A binder for this site on HesB, an Fe-S cluster assembly protein from a Pseudonocardiales bacterium, has to reconcile several kinds of chemistry. The target's strands offer backbone groups for hydrogen bonding, while its nonpolar side chains lie among charged ones that are costly to bury without a partner.

Target sequence: MLTVTEAAARAINSLVTKNQMPEGAGLRIAPQSHTTRSEGLGLSIAAHPADDDTVLETHDGAKVFLASNVVYDLHEQQLDVEPLGEEEVRFFVDRRPKD

Starting nanobody (VHH): DVQLVESGGGLVQAGGSLRLSCAASGFTFSRYAMYWGRQAPGKGREWVSGINSGGSKTAYASSVKGRFTISRDNAKNTLYLQMNNLKPEDTALYYCVKDIVVGLFVWGYDLDAGYWGQGTQVTVSS

In silico complex, binder last:
Amino acid sequence: MLTVTEAAARAINSLVTKNQMPEGAGLRIAPQSHTTRSEGLGLSIAAHPADDDTVLETHDGAKVFLASNVVYDLHEQQLDVEPLGEEEVRFFVDRRPKD
Amino acid sequence: DVQLVESGGGLVQAGGSLRLSCAASGFTFSRYAMYWGRQAPGKGREWVSGINSGGSKTAYASSVKGRFTISRDNAKNTLYLQMNNLKPEDTALYYCVKDIVVGLFVWGYDLDAGYWGQGTQVTVSS
């Protein structure tokens, strides 16, 4: 299952609040395209999950929506975040660190 | 109303260049990350490039990196895509895409989440 870092969870909550998104909004992870060769992931903030999305909720109440066709590819992966200056962030998915 | 109007497409020979423009209105353009997407006939939508709100960070799909340059002019509410060394596989309808939130810029945007313009056709003949 995808792991969500504390930093990513806080960033999702901050984006949802800053943008006055509806209750239930979260970060959505989907493929960029199904009809071409395999690509990377497509990320966005979404007001609600799609009908078949897997919904993850973090300890801090942040929501992450996984399109049904990426769930398998996200096992042992981690959602993390980096700042891009004062008011922007970039989320990314990497292989979860092993201890 | 969010409006995105693309222009600058056309027919061009392989190796040629085009510059696409996207005129934006109905929102505070300078606060949002913006993207280009494209859709070739019979294919799914493809994320092409993105630029953050201030224009200091850019990202490109591997298929266009080194050939395409995204830019923006926040004073004119306009997004640009300079396309050089065009190839037949670049033939597509090109869309300007607005993120729905402030404060997010991604490398690889879920194009279904954003607002799209009507598109401008680019056709590259061999």

Residues are numbered sequentially along each chain, without an antibody convention. At the outset, the nanobody's CDR3 loop makes backbone hydrogen bonds to target Leu43 and Val89 and covers nearby nonpolar residues, while CDR2 meets target Glu88. Each mutant is compared with the parent sequence, meaning the best design so far. All structures are models, and the effect of each change on binding is computed rather than measured.

## Gly108 to Asn

Changing Gly108 to Asn in CDR3 is predicted to diminish binding. The backbone hydrogen bond to target Leu43 survives, and the new side chain meets target Gln32, so lost contacts do not explain the result. The loop may prefer a conformation that glycine adopts more easily. Gly108 stays.

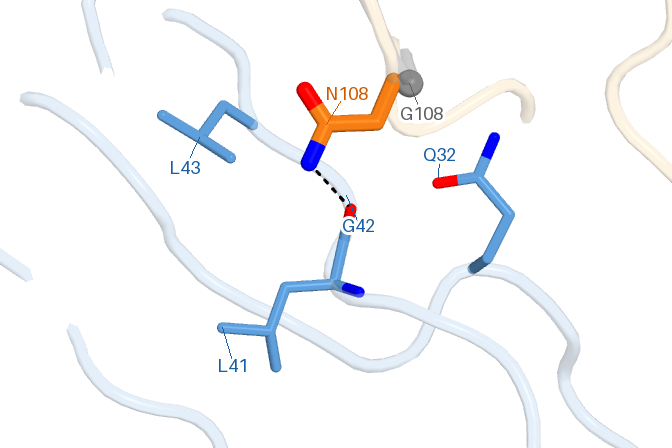
Gly108 to Asn, with the old side chain gray, the new one orange, and target Gln32, Leu41, Gly42 and Leu43 blue. Dashes in these pictures mark polar contacts in a single prediction; the text counts only contacts that most of the models share.

## Tyr109 to Pro

The CDR3 substitution Tyr109 to Pro is predicted to be neutral. Contact with target Ser44 disappears and the binder shifts, losing the bond from its Gly108 to target Leu43. New interactions, including a salt bridge from binder Lys57 to target Glu82, may compensate. The parent sequence keeps tyrosine.

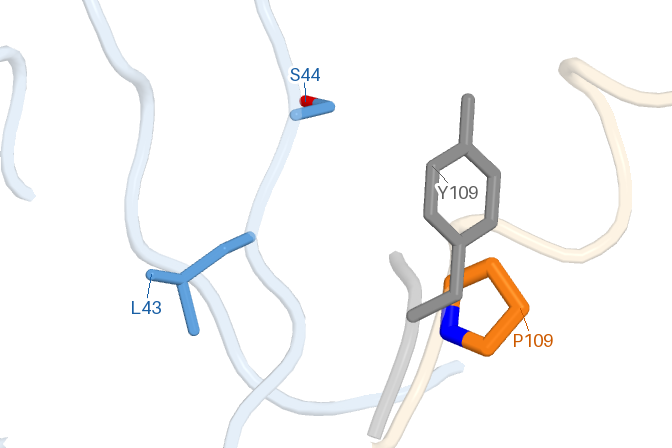
Tyr109 to Pro beside target Leu43 and Ser44.

## Val106 to Leu

Predicted affinity decreases sharply when CDR3 Val106 changes to Leu. Valine rests against target Leu43, whereas the mutant cannot be placed reliably on the target. Both side chains are nonpolar, so valine's shorter, beta-branched shape may be what matters. Valine is retained.

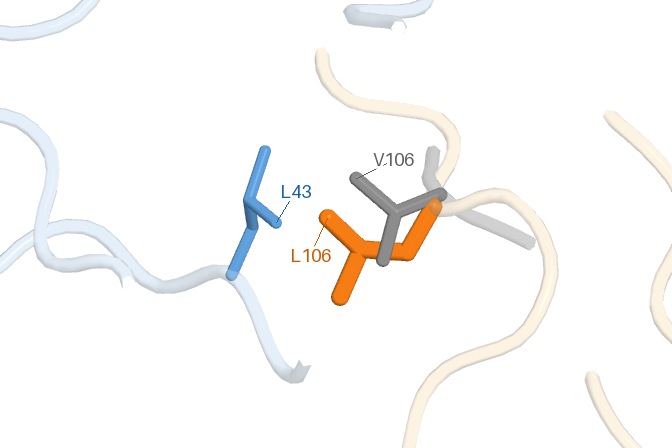
Val106 to Leu beside target Leu43.

## Val101 to Asp

Val101 to Asp, also in CDR3, is predicted to be highly deleterious. Valine fits against target Asn19, Met21 and Ile45, and no dependable complex emerges with aspartate. A carboxylate would probably shed water here without finding a countercharge. The mutant is discarded.

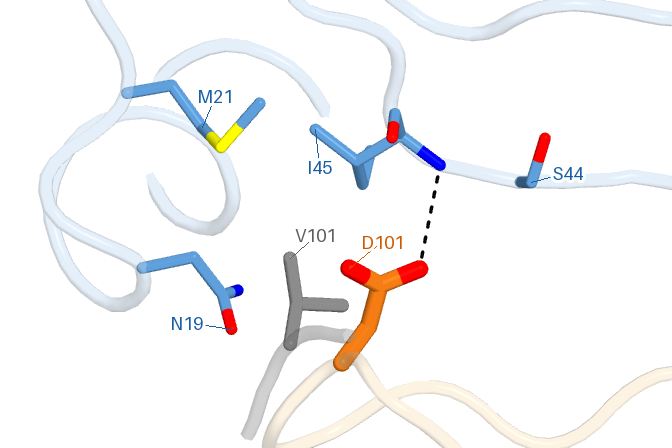
Val101 to Asp among target Asn19, Met21, Ser44 and Ile45.

## Leu104 to Phe and Tyr109 to Pro

The CDR3 mutant combining Leu104 to Phe with Tyr109 to Pro comes out far behind in the prediction. Phenylalanine gains target Leu27, Leu43 and Ile45 but leaves Leu15, and proline only grazes the target. The binder shifts, and its Asp110 loses both a salt bridge to target Arg28 and a backbone bond to Leu43. Since proline alone appears neutral, this mutant leaves open whether the ring or the pairing is responsible. Neither substitution is carried forward.

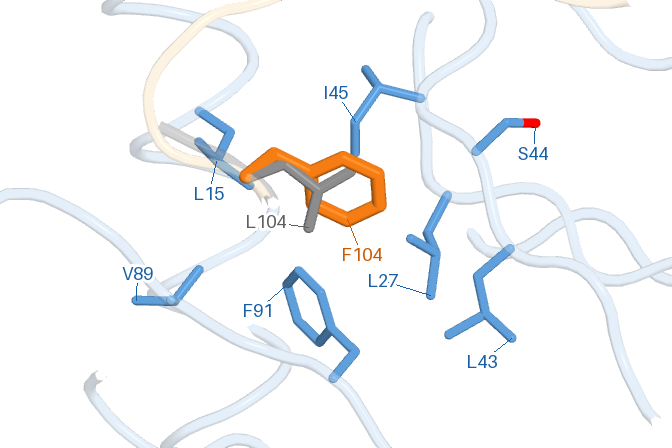
Leu104 to Phe among target Leu15, Leu27, Leu43, Ile45 and Phe91.

## Asn52 to Ser

In CDR2, Asn52 to Ser is predicted to be harmless. Asparagine lies against target Glu88 and hydrogen-bonds to it, while the shorter serine scarcely reaches Glu88 or Leu84. That bond therefore seems dispensable, but with nothing gained, the parent sequence stands.

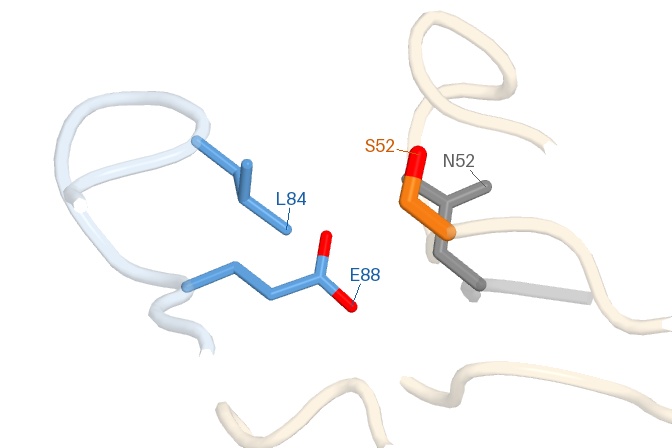
Asn52 to Ser near target Leu84 and Glu88.

## Ser53 to Gly

The neighboring substitution, Ser53 to Gly, is predicted to be harmful. Serine hydrogen-bonds to target Glu88 through both backbone and side chain, and glycine keeps only the backbone bond. The hydroxyl probably helps secure the carboxylate, although glycine may also loosen the loop. Ser53 remains.

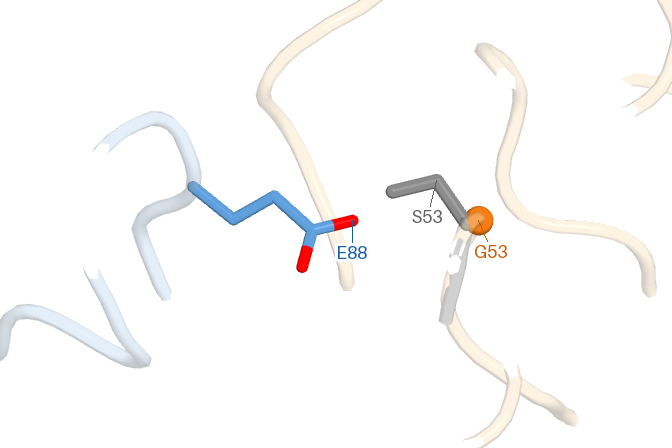
Ser53 to Gly beside target Glu88.

## Phe105 to Leu

Changing CDR3 Phe105 to Leu is predicted to diminish binding greatly. Phenylalanine leans on target Leu84 while its backbone pairs with target Val89. The mutant has no trustworthy docked arrangement, which suggests that a smaller aliphatic group cannot replace the broad, flat ring. Phe105 is kept.

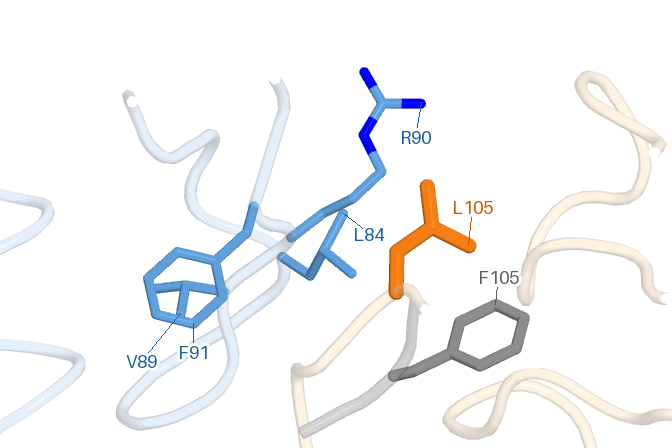
Phe105 to Leu near target Leu84, Val89, Arg90 and Phe91.

## Ile100 to Asn and Val102 to Ala

Together, the CDR3 substitutions Ile100 to Asn and Val102 to Ala are predicted to boost binding. Isoleucine only brushes target Met21 and Ile45, whereas asparagine hydrogen-bonds to the Ile45 backbone. Alanine preserves valine's backbone bond to target Asn19. The added bond is a plausible cause, but the two effects cannot be separated. Both substitutions enter the parent sequence.

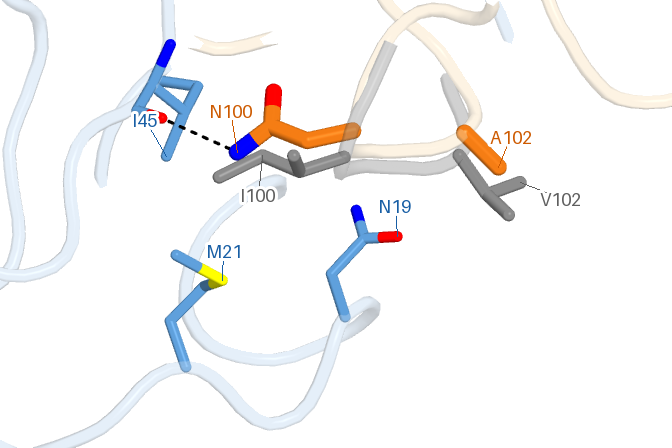
Ile100 to Asn and Val102 to Ala near target Asn19, Met21 and Ile45.

## Val101 to Pro and Tyr109 to Phe

With Val101 to Pro and Tyr109 to Phe, predicted affinity decreases steeply. Valine's contacts with target Asn19, Met21 and Ile45, and tyrosine's with Ser44, give way to an uncertain complex. Proline could distort the loop, though the missing tyrosine hydroxyl may also contribute. The pair is dropped.

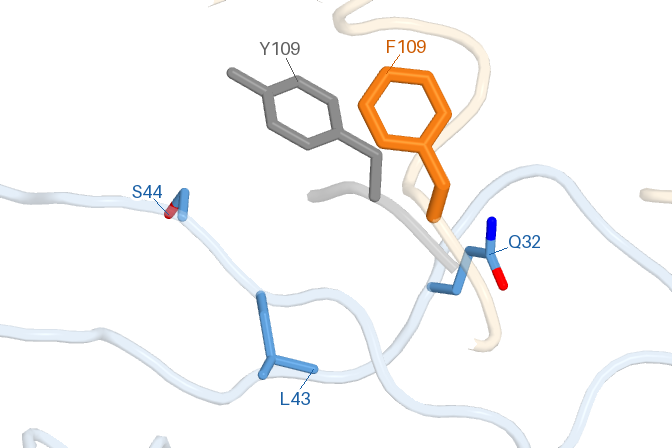
Tyr109 to Phe near target Gln32, Leu43 and Ser44.

## Tyr109 to Leu and Asp110 to Asn

Combining Tyr109 to Leu with Asp110 to Asn is predicted to be very harmful. Leucine makes only glancing contact with target Ser44. Asparagine still meets target Gly42 but lacks aspartate's salt bridge to Arg28 and backbone bond to Leu43, and the binder shifts. Removing the charge may release an anchor for CDR3, although neither change is tested alone. The parent sequence is unchanged.

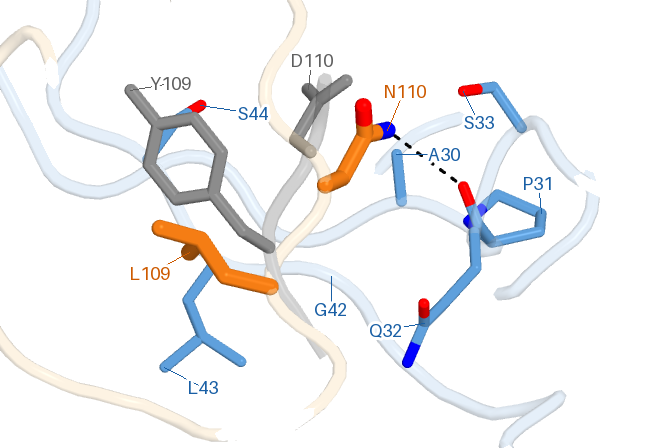
Tyr109 to Leu and Asp110 to Asn near target Gln32, Gly42, Leu43 and Ser44.

## Lys57 to Val

Lys57 to Val in CDR2 comes out about level in the prediction. In the current parent sequence, lysine lies along target Leu84, which valine hardly reaches. This contact apparently contributes little, and lysine is left in place.

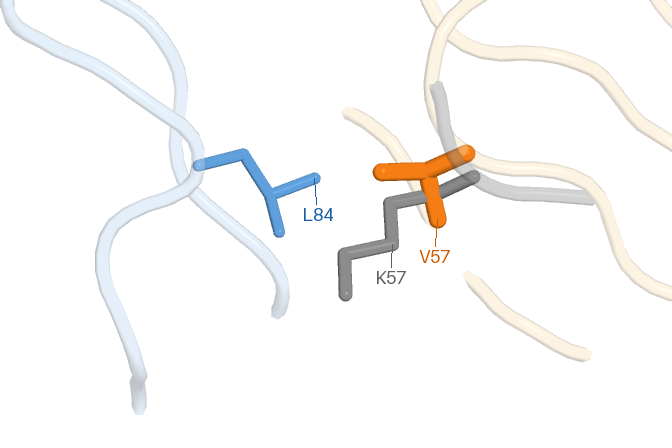
Lys57 to Val beside target Leu84.

## Phe105 to Asp

Phe105 to Asp is predicted to be strongly deleterious. The ring that covers target Leu84 is gone, and the mutant finds no convincing placement. A negative charge may be unwelcome near target Glu82 and Glu88, but leucine also fares badly, so loss of the ring is the simpler inference. Phenylalanine stays.

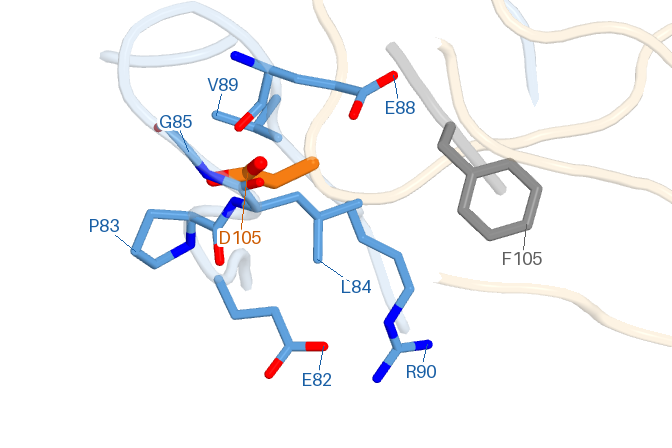
Phe105 to Asp, laid onto the earlier design's pose, near target Glu82, Leu84, Glu88 and Arg90.

## Leu104 to Phe

On its own, Leu104 to Phe is predicted to be beneficial. The ring keeps leucine's contacts with target Leu15, Ser44 and Phe91 and adds Leu43 and Ile45, apparently filling a nonpolar hollow more completely. Target Phe91 also gains a backbone bond with binder Phe105 and contact with binder Val106. The earlier setback with this ring thus probably reflects its context, either Pro109 or the older residues at 100 and 102. Phe104 joins the parent sequence.

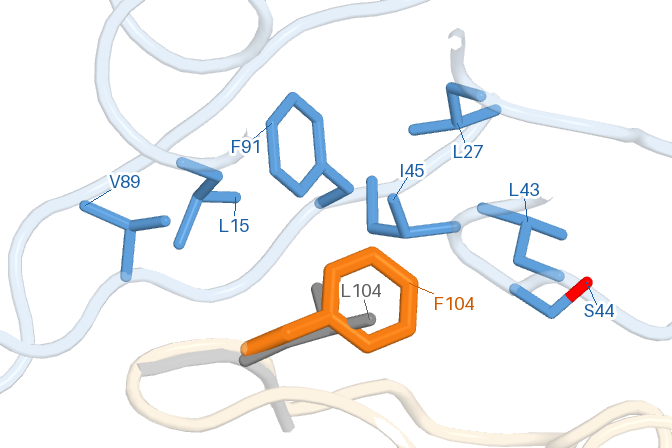
Leu104 to Phe among target Leu15, Leu43, Ser44, Ile45 and Phe91.

## Gly103 to Ser

The CDR3 mutant Gly103 to Ser comes out far behind in the prediction. Its backbone still pairs with target Val89, and binder Phe104 even gains target Leu27, so the contacts offer no explanation. Glycine may permit a turn that a side chain strains, and it is retained.

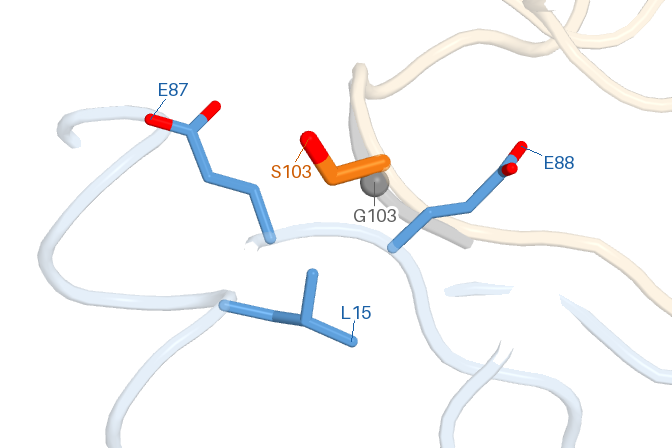
Gly103 to Ser near target Leu15, Glu87 and Glu88.

## Asn52 to Lys

Asn52 to Lys is predicted to diminish binding severely. Yet lysine replaces the hydrogen bond to target Glu88 with a salt bridge and also bonds to the backbone of target Leu84. These contacts do not account for the loss. Since serine is tolerated, the cost may lie in confining and desolvating a long, charged side chain. Asn52 stays.

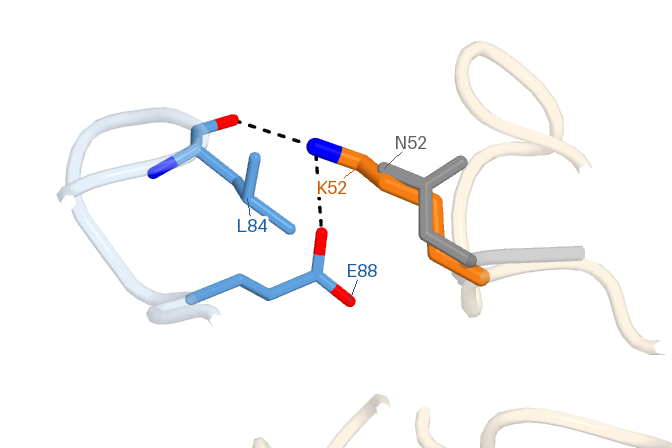
Asn52 to Lys near target Leu84 and Glu88.

## Asn100 to Pro and Phe104 to Leu

When Asn100 to Pro accompanies Phe104 to Leu, predicted affinity decreases greatly. Proline loses the hydrogen bond to target Ile45, leucine gives up the ring's contacts with Leu43 and Ile45, and binder Phe105 and Val106 lose their hold on target Phe91. Either substitution could contribute, and neither is adopted.

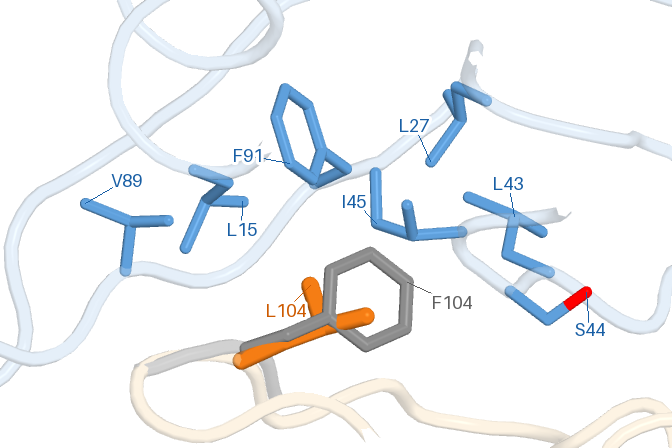
Phe104 to Leu among target Leu15, Leu43, Ile45 and Phe91.

## Trp107 to Asp

Trp107 to Asp in CDR3 is predicted to be helpful. Tryptophan, which rests on target Arg90 in the starting design, merely skims target Leu41 in the parent sequence. Aspartate forms a salt bridge with Arg90, trading a little-used ring for a complementary charge. This presumably outweighs any repulsion from binder Lys57, now close to the same arginine. The substitution is kept.

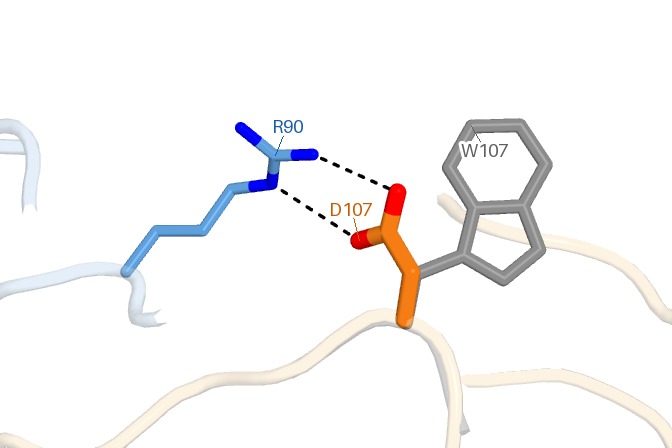
Trp107 to Asp beside target Arg90.

## What the target asks of a binder

The best design carries Ile100 to Asn, Val102 to Ala, Leu104 to Phe and Trp107 to Asp. It comes out far ahead of the starting nanobody in the prediction, with a confidently modelled interface.

Final sequence: DVQLVESGGGLVQAGGSLRLSCAASGFTFSRYAMYWGRQAPGKGREWVSGINSGGSKTAYASSVKGRFTISRDNAKNTLYLQMNNLKPEDTALYYCVKDNVAGFFVDGYDLDAGYWGQGTQVTVSS

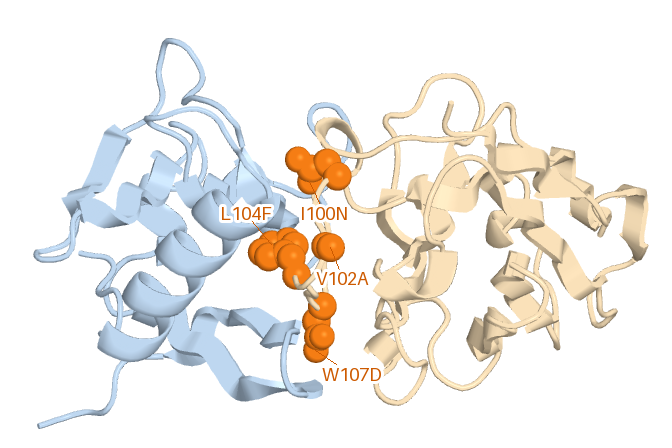
The final complex, with the target pale blue, the binder pale orange and the side chains that differ from the start as orange spheres.

The predictions favor a CDR3 that pairs its backbone with target Leu43, Val89 and Phe91 and presents closely fitted nonpolar groups: valines at binder positions 101 and 106, and aromatic rings at 104 and 105. Around this core they favor matched polar partners, with binder Asp107 and Asp110 facing target Arg90 and Arg28, binder Ser53 bonding to target Glu88, and possibly binder Asn100 reaching the backbone of target Ile45.

Within the binder, the predictions tolerate serine at 52 and valine at 57. They argue against replacing Gly103 or Gly108, lengthening Val106, removing the Phe105 ring, or placing aspartate at 101 or lysine at 52. Position 109 deserves caution, since proline alone appears neutral but every double mutant involving this position falls far behind. Added contacts do not by themselves ensure higher predicted affinity, so each substitution is best judged in the sequence that will carry it.